The chemical problem at this site on an HTH cro/C1-type domain-containing protein was one of mixed character. Aliphatic and aromatic side chains lay among many acidic groups and a few arginines, so a nanobody had to cover nonpolar surface while accommodating the charges around it. All structures and changes in binding described here were computed, and none was measured.

Target sequence: MTSLAERLMQRRLELNLSQEDLARMAGVSRMAISKIEMGLTQNPRADNLFTLAKALRCSPYWLQTGKTDTTDGFPSQDLTRPRVETQTYSYPKISWVNAGNWSEAIELDNKFNTEDWISTCKNAGGNAFWLDVKGDSMTAPSGLSITEGMSILVNPDAEVLPGKLVVARLLDSNEATFKKYIEDSGKRYLKPLNPQYPLIEINGNCEIIGVVVEARIEF

Starting nanobody: EVQLVESGGGLVQPGRSLTLSCAASGFPIDLFRMGWYRQAPGKQRELVAAIRSSSTNYADSVKGRFTISRDNAKNSIYLQMNSLRPEDTALYYCARIAFGYRGNRAPVWGQGTQVTVSS

In silico complex, binder last:
Amino acid sequence: MTSLAERLMQRRLELNLSQEDLARMAGVSRMAISKIEMGLTQNPRADNLFTLAKALRCSPYWLQTGKTDTTDGFPSQDLTRPRVETQTYSYPKISWVNAGNWSEAIELDNKFNTEDWISTCKNAGGNAFWLDVKGDSMTAPSGLSITEGMSILVNPDAEVLPGKLVVARLLDSNEATFKKYIEDSGKRYLKPLNPQYPLIEINGNCEIIGVVVEARIEF
Amino acid sequence: EVQLVESGGGLVQPGRSLTLSCAASGFPIDLFRMGWYRQAPGKQRELVAAIRSSSTNYADSVKGRFTISRDNAKNSIYLQMNSLRPEDTALYYCARIAFGYRGNRAPVWGQGTQVTVSS
Repeated sequence: MTSLAERLMQRRLELNLSQEDLARMAGVSRMAISKIEMGLTQNPRADNLFTLAKALRCSPYWLQTGKTDTTDGFPSQDLTRPRVETQTYSYPKISWVNAGNWSEAIELDNKFNTEDWISTCKNAGGNAFWLDVKGDSMTAPSGLSITEGMSILVNPDAEVLPGKLVVARLLDSNEATFKKYIEDSGKRYLKPLNPQYPLIEINGNCEIIGVVVEARIEF
Repeated sequence: EVQLVESGGGLVQPGRSLTLSCAASGFPIDLFRMGWYRQAPGKQRELVAAIRSSSTNYADSVKGRFTISRDNAKNSIYLQMNSLRPEDTALYYCARIAFGYRGNRAPVWGQGTQVTVSS
């Protein structure tokens, strides 16, 4: 069973690409490729995985896992690499501090060379990330309830419309918060699903980080 | 769908004024950082003006001449360009300025509107 590192290197060499050539084609740093090929990065960001797979003309599923999709009815452009019909995507789990300080999150992420990555079948785009739910403000007595211990997948590039669950940054505290975005009678609110917490009226006091598109729990 | 549509570009004489408009859809603009960029022939795209909830920022080359503004009811931003100079000639792009946790996200762009200041 080959590793991600071995598959990346083998495919790159099959195409006669240097690490620098592949980096240029995929829009990543040469160091990112070097870390993967040395085995230091075992779960690259989903956007990096997809751009690398595109540049290497292979499936991102095969590149990440080494496994073939058994349901492919059409040959791939590269006959040595099976076509992927079922796809998984991996996104990094980050802290609420990093989510609240987007520019500073870049610096914190660079200081941590390893990240927990969680896979899903949801394509949330190359900028998506997971957060662990903290506290009970989104724990509802009935209906949709998202409890502490769950992880939420945030898509920063999704449409932001009333009714969506969002992660927002409160400008006064520079803290990220998880709420429902609603509009009622011409006013807009960040609504906790737990009725014990107050609504936050939107009035120049926040920015949207992204839309929550998945919640999951593992035991 | 997230979209940005610019309008208001054109040919203008030096010293004159022009107002660019950008209509956004798929998101409420006041909850995001918005801006205007420009790209002159043979040059890299550069930030001209940005607006967020409570503040504006301008490139040094346009400070005092250009004003960015926002109309939340129309979900639109504007760039008022006064005292135009030939060096302001560029393709102007409306952008939703993207900050990711890693900082390498490209902005969401419109198609651009051409401003030509003939001398």

Numbering runs sequentially along each chain, without an antibody scheme. In the starting model, the binder's first loop, CDR1, lay against target Val160, Arg188 and Ile208. CDR2 faced target Glu207, and CDR3 reached target Pro92, Trp102 and Asn127. Each trial made replacements in the parent sequence, meaning the best binder up to that point, and these were carried forward only if the variant ranked higher.

## Trial 1: position 26

Gly26 to Tyr altered a CDR1 residue whose backbone hydrogen-bonded to that of target Val160. The result was a predicted loss. The tyrosine only grazed target Glu159 and Val160, the binder shifted, and the hydrogen bond disappeared along with the binder's N-terminal contacts. Such a close backbone approach probably left little room for a ring.

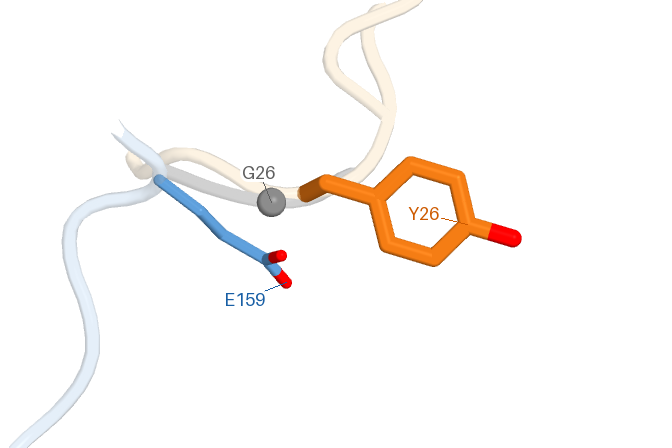
Gly26 to Tyr is shown with the old residue gray, the new one orange and target Glu159 blue. Here and below, any dashes link polar atoms that lie close in one sampled model; the discussion ignores those that don't recur across predictions.

## Trial 2: positions 100 and 105

Gly100 to Trp came with Arg105 to Asp. The glycine had brushed target Trp102, while the arginine had touched target Asn127 and Pro156 and formed a salt bridge with Asp157. The variant ranked lower. In a shifted pose, the tryptophan met target Ile94, Leu108 and Phe129, but the aspartate scarcely reached Asn127. Reversing a charge near an acidic partner may have outweighed the added packing.

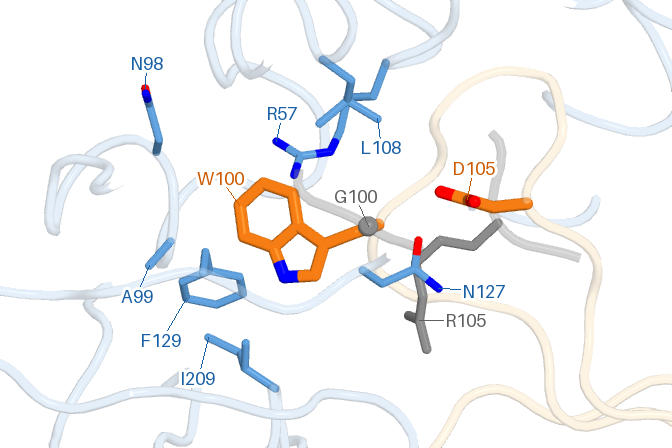
Gly100 to Trp and Arg105 to Asp appear near target Leu108, Asn127 and Phe129, with the old binder laid onto the new pose.

## Trial 3: positions 27 and 101

Phe27 to Trp and Tyr101 to Glu changed two aromatics, the first lightly touching target Val160 and the second resting on target Pro92. A large predicted loss followed. The binder could no longer be placed reliably. Either the bulkier ring or the exchange of a packing surface for a charge could have been responsible.

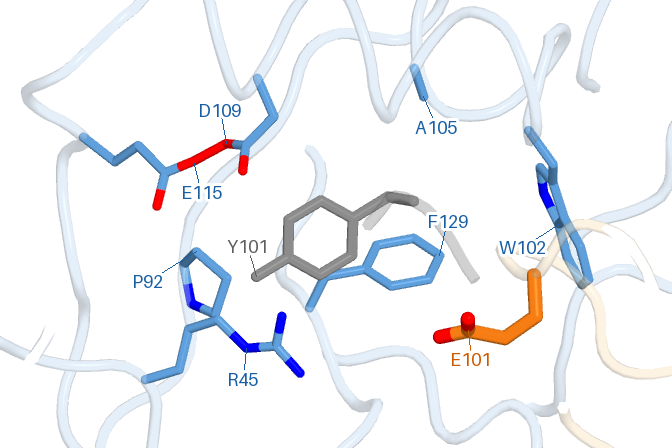
Tyr101 to Glu is overlaid on the earlier pose, near target Pro92, Asp109 and Glu115.

## Trial 4: position 99

Phe99 to Tyr added a hydroxyl to a ring lying against target Trp102. Predicted binding was essentially unchanged. The pose moved, and the tyrosine contacted target Trp102, Ser103 and Ile209, suggesting that either ring could serve.

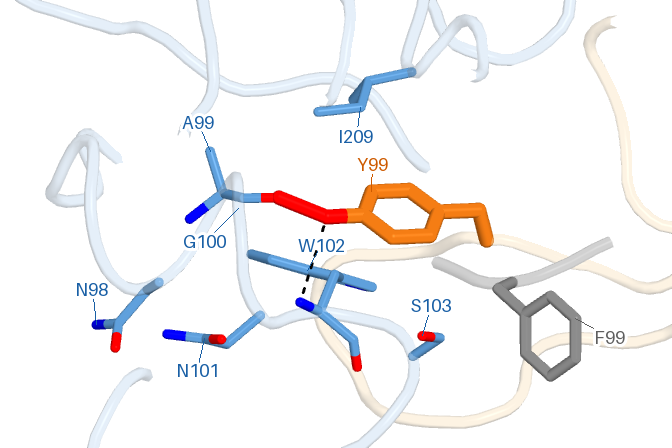
Phe99 to Tyr is drawn with target Trp102, Ser103 and Ile209.

## Trial 5: position 96

Arg96 to Ile replaced a CDR3 residue that donated a hydrogen bond to the backbone of target Pro156. The modelled interaction became far weaker, and no dependable pose emerged. Isoleucine's side chain cannot donate such a bond, and its branched shape may also have disturbed the base of the loop.

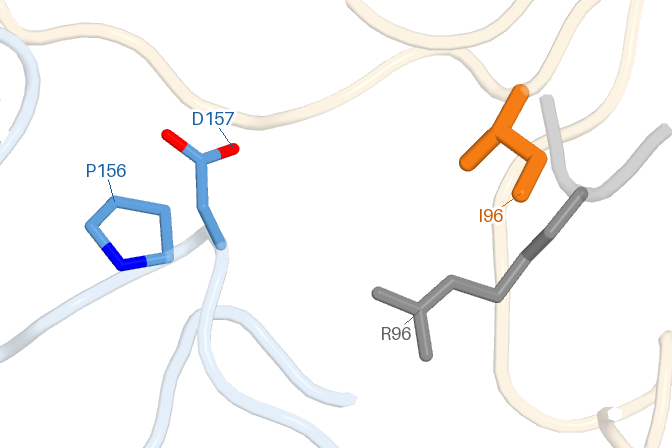
Arg96 to Ile is shown beside target Pro156 and Asp157.

## Trial 6: position 30

Asp30 to Ser changed the CDR1 partner in a salt bridge with target Arg188. This design ranked far lower, and its placement was too uncertain to assign contacts. A short, neutral serine presumably could not substitute for a charge pair that helped locate the loop.

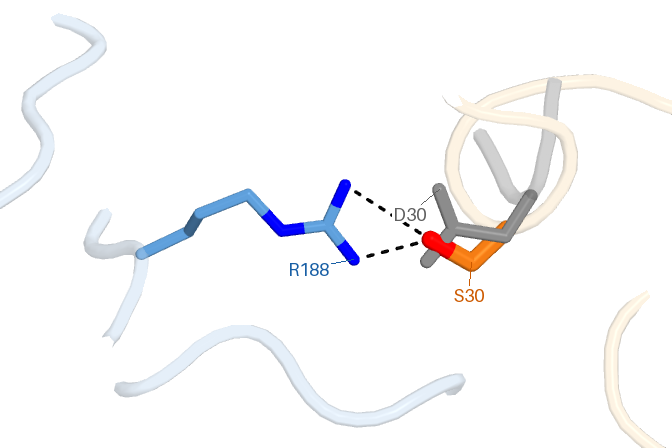
Asp30 to Ser appears with target Arg188.

## Trial 7: positions 100 and 107

Gly100 to Ser was paired with Pro107 to Ser. The glycine had skimmed target Trp102, and the proline had no consistent contact. The predicted effect was positive, and both entered the parent sequence. The serines made only glancing contacts, but the binder moved, giving up CDR1 contacts with target Val160 while its Phe99 gained target Ile94, Ala99 and Phe129. Altered loop geometry may have seated that ring better, though neither replacement was tested alone.

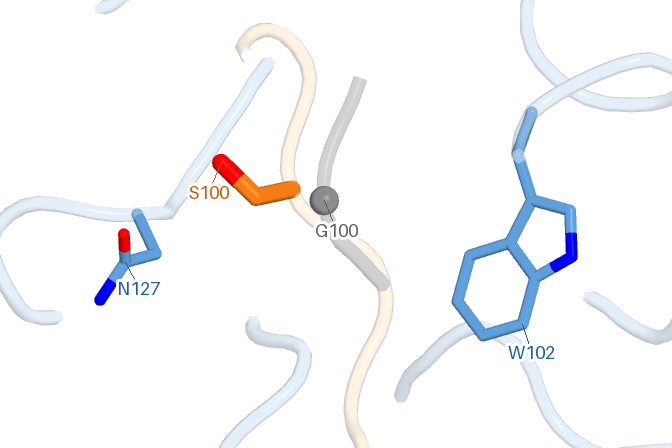
Gly100 to Ser is drawn with target Trp102 and Asn127.

## Trial 8: position 103

Gly103 to Pro affected a CDR3 residue with no steady partner. The variant was predicted to bind more weakly. The proline touched target Asp109, and binder Ser100 gained a hydrogen bond to target Asn127, so the contacts did not explain the loss. Proline may have restricted a backbone that needed freedom.

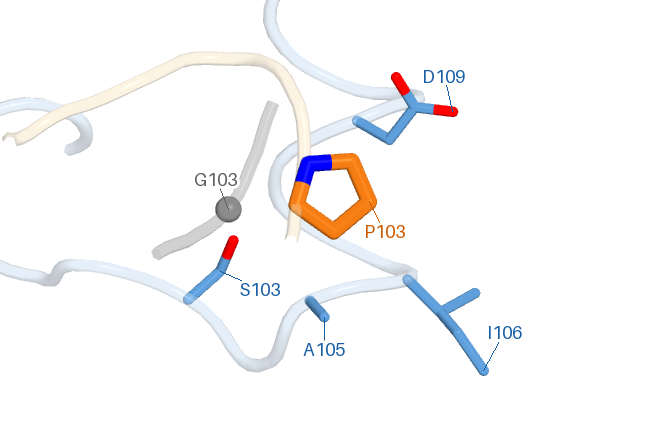
Gly103 to Pro is shown near target Ala105, Ile106 and Asp109.

## Trial 9: position 98

Ala98 to Gly removed a methyl group from a residue in marginal contact with target Trp102, Pro156 and Asp157. The ranking hardly moved, and alanine stayed. The glycine still brushed target Trp102, while binder Tyr101 gained a backbone hydrogen bond with target Phe112. The methyl apparently mattered little on balance.

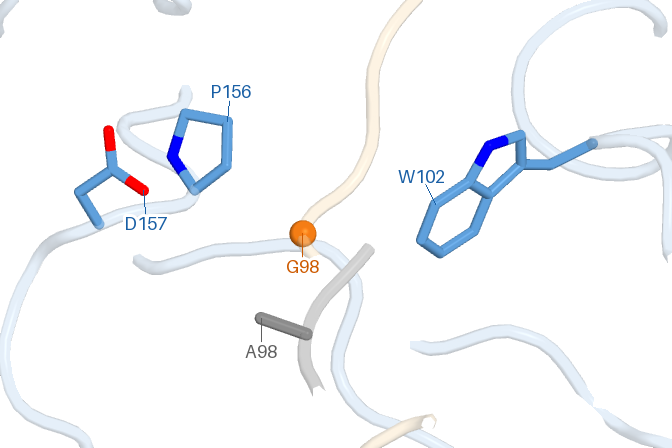
Ala98 to Gly appears among target Trp102, Pro156 and Asp157.

## Trial 10: positions 28 and 104

Pro28 to Tyr accompanied Asn104 to Tyr. The proline had just reached target Arg188, and the asparagine target Trp102 and Ser103. The pair gave a predicted gain and was kept. Binder Tyr28 lay against target Arg188 and binder Ser53 gained target Leu171, whereas binder Tyr104 had no stable contact in this model. Aromatic rings pack well against arginine, a plausible contribution, but the credit could not be divided.

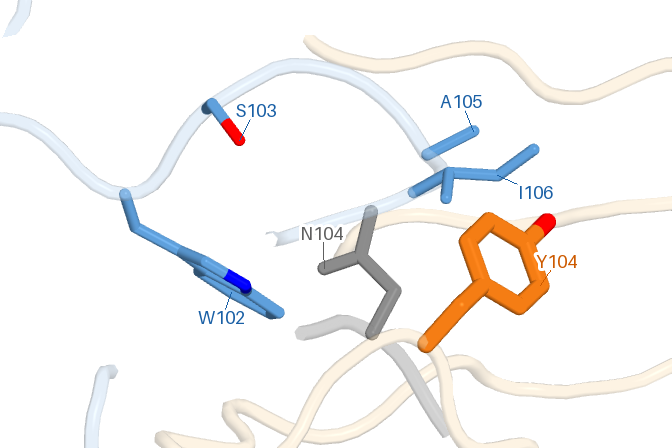
Asn104 to Tyr is drawn with target Trp102, Ser103, Ala105 and Ile106.

## Trial 11: positions 28 and 99

Tyr28 to Val and Phe99 to Ile exchanged rings for branched chains. The tyrosine had rested on target Arg188, and the phenylalanine among target Ile94, Ala99, Trp102, Phe129 and Ile209. The modelled interaction weakened. In a shifted pose, the valine still met target Arg188, but the isoleucine retained only Trp102. Poorer filling of that hydrophobic patch was a likely cause, although binder Arg96 also lost a salt bridge.

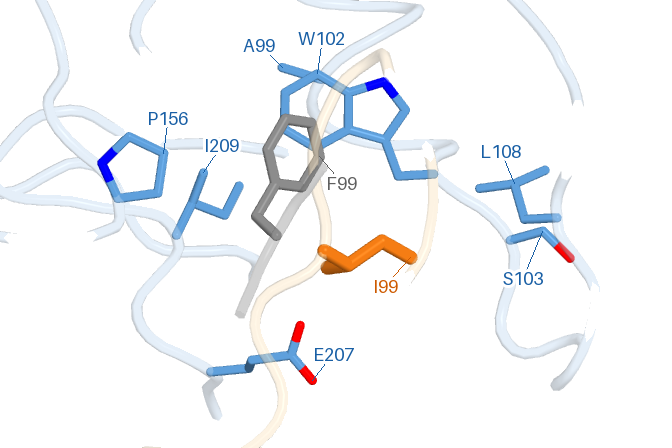
Phe99 to Ile is shown with target Ala99, Trp102 and Ile209.

## Trial 12: positions 57 and 96

Asn57 to Asp changed a CDR2 residue without a regular contact, and Arg96 to Lys changed one now salt-bridged to target Glu159. The predicted effect was neutral, and neither was retained. The lysine had no steady partner and the aspartate sat near the like charge of target Glu104, against which binder Tyr104 now packed. Compared with isoleucine earlier, lysine suggested that a long, positive side chain at binder position 96 mattered more than a particular contact.

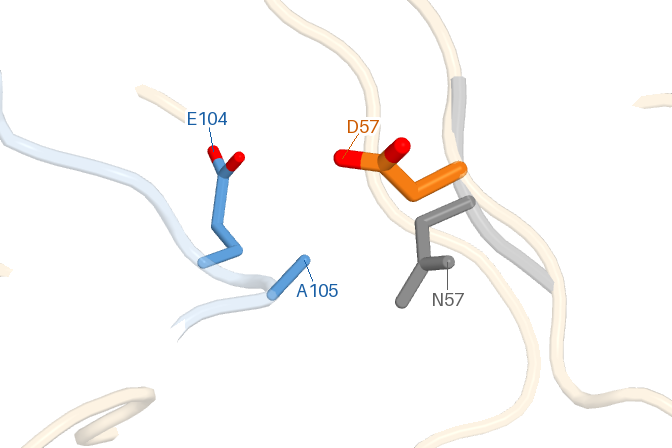
Asn57 to Asp appears beside target Glu104 and Ala105.

## Trial 13: positions 30 and 102

Asp30 to Thr and Arg102 to Lys altered residues that formed salt bridges with target Arg188 and Asp21, respectively. The design ranked lower than the parent sequence. Both bridges gave way to faint contacts. This agreed with a need for aspartate at binder position 30, although the lysine may have shared the cost.

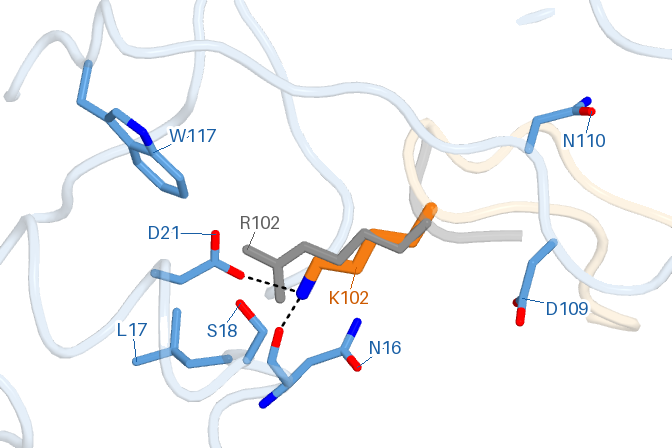
Arg102 to Lys is drawn with target Asp21, Asp109 and Asn110.

## Trial 14: position 99

Phe99 to Tyr was tried again, now with the ring surrounded by target Ile94, Ala99, Trp102, Phe129 and Ile209. Predicted binding stayed about level, so phenylalanine remained. Tyrosine preserved those contacts and added target Pro156. Its hydroxyl seemed to be tolerated without offering an advantage.

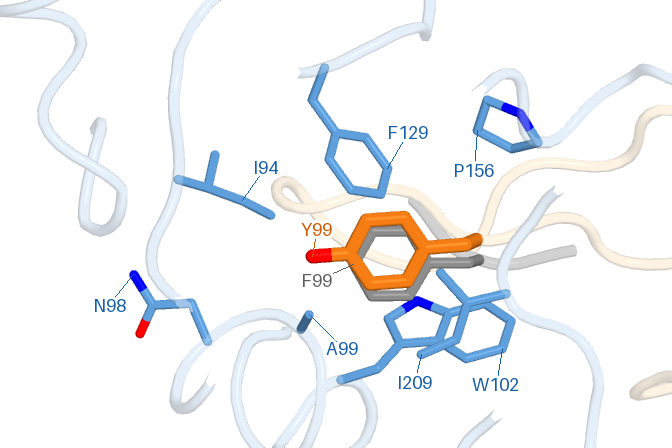
Phe99 to Tyr is shown among target Ile94, Trp102, Phe129 and Pro156.

## Trial 15: position 105

Arg105 to Tyr replaced a residue that hydrogen-bonded to target Asn127 and paired with the charge of Asp157. The variant was predicted to bind more tightly and became the parent sequence. The tyrosine lay against both target residues and hydrogen-bonded to Asp157. Binder Ser100 also engaged target Asn127, although some contacts elsewhere lapsed. Unlike the earlier aspartate, tyrosine offered a hydrogen-bond donor and a broad face, which probably made the positive charge dispensable.

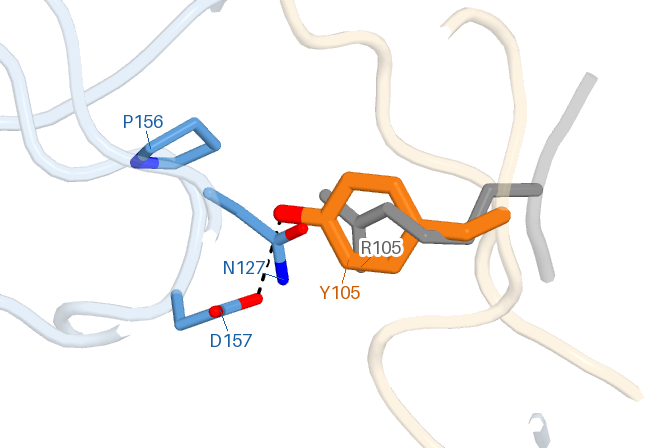
Arg105 to Tyr appears with target Asn127, Pro156 and Asp157.

## Trial 16: positions 28 and 52

Tyr28 to Asp was combined with Arg52 to Lys. The tyrosine had leaned on target Arg188, while the arginine had bridged target Glu104 and Glu207, touching Leu171 and lying near Arg169. There was no appreciable predicted change, and neither was kept. The aspartate formed a salt bridge with target Arg188. The lysine lost both bridges but hydrogen-bonded to the backbone of target Cys206, and binder Arg33 paired with target Glu207. These exchanges may have cancelled out.

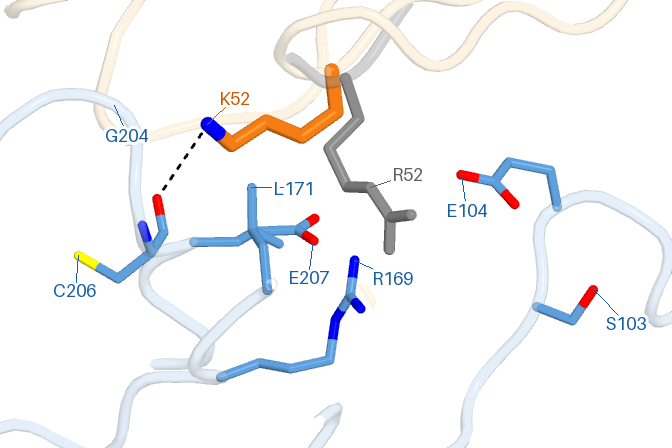
Arg52 to Lys is drawn with target Glu104, Arg169, Cys206 and Glu207.

## Trial 17: positions 28 and 31

Tyr28 to Asn changed the neighbour of target Arg188, and Leu31 to Thr changed a residue nestled against target Tyr181, Ile202 and Ile208. The predicted effect was negative. The asparagine still touched target Arg188. The threonine kept the packing and backbone hydrogen bond with target Ile208 but lost Tyr181 and Ile202, so it was probably too short and polar, though the asparagine may also have contributed.

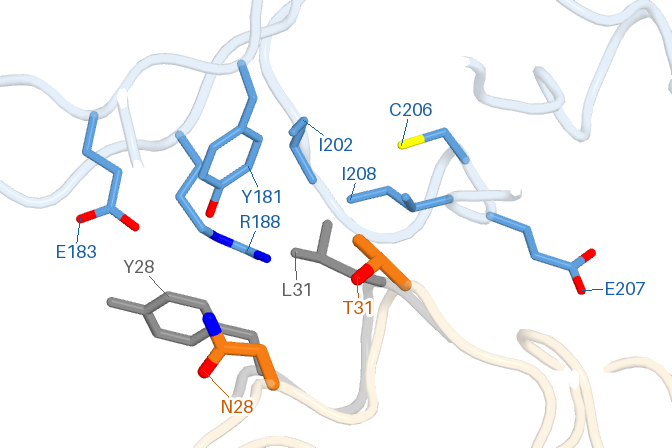
Leu31 to Thr and Tyr28 to Asn are shown with target Tyr181, Arg188, Ile202 and Ile208.

## The resulting design

The best design overall came from trial 15 and ranked far higher than the start. It carried Pro28 to Tyr, Gly100 to Ser, Asn104 to Tyr, Arg105 to Tyr and Pro107 to Ser.

Final nanobody: EVQLVESGGGLVQPGRSLTLSCAASGFYIDLFRMGWYRQAPGKQRELVAAIRSSSTNYADSVKGRFTISRDNAKNSIYLQMNSLRPEDTALYYCARIAFSYRGYYASVWGQGTQVTVSS

Its interface was predicted with confidence, although some contacts differed from earlier models. Binder Tyr104 now packed and hydrogen-bonded along the target stretch from Trp102 to Ile106, while binder Phe99 packed only against target Trp102.

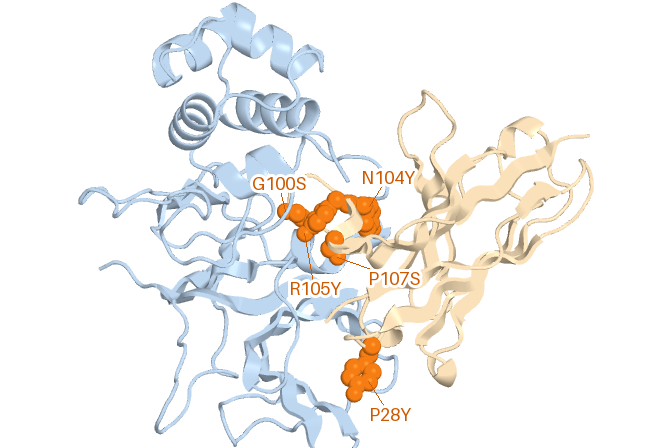
The final complex is shown with the target pale blue, the binder pale orange and the replaced side chains as orange spheres.

In CDR1, the predictions favored aspartate at position 30 opposite target Arg188 and a hydrophobic leucine at 31 against target Tyr181, Ile202 and Ile208. Tyrosine at binder position 28 also suited target Arg188, with aspartate a possible alternative. In CDR3, they favored a long, positive side chain at 96, an aromatic ring at 99 against target Trp102, and tyrosine at 105 beside target Asn127 and Asp157. Support for the binder's serines at 100 and 107 and tyrosines at 28, 101 and 104 came only from paired replacements.

The predictions argued against tyrosine at binder position 26, proline at 103, and removing the charge at 30 or 96. Less directly, they also disfavored acids at 101 or 105 and smaller side chains at 31 or 99.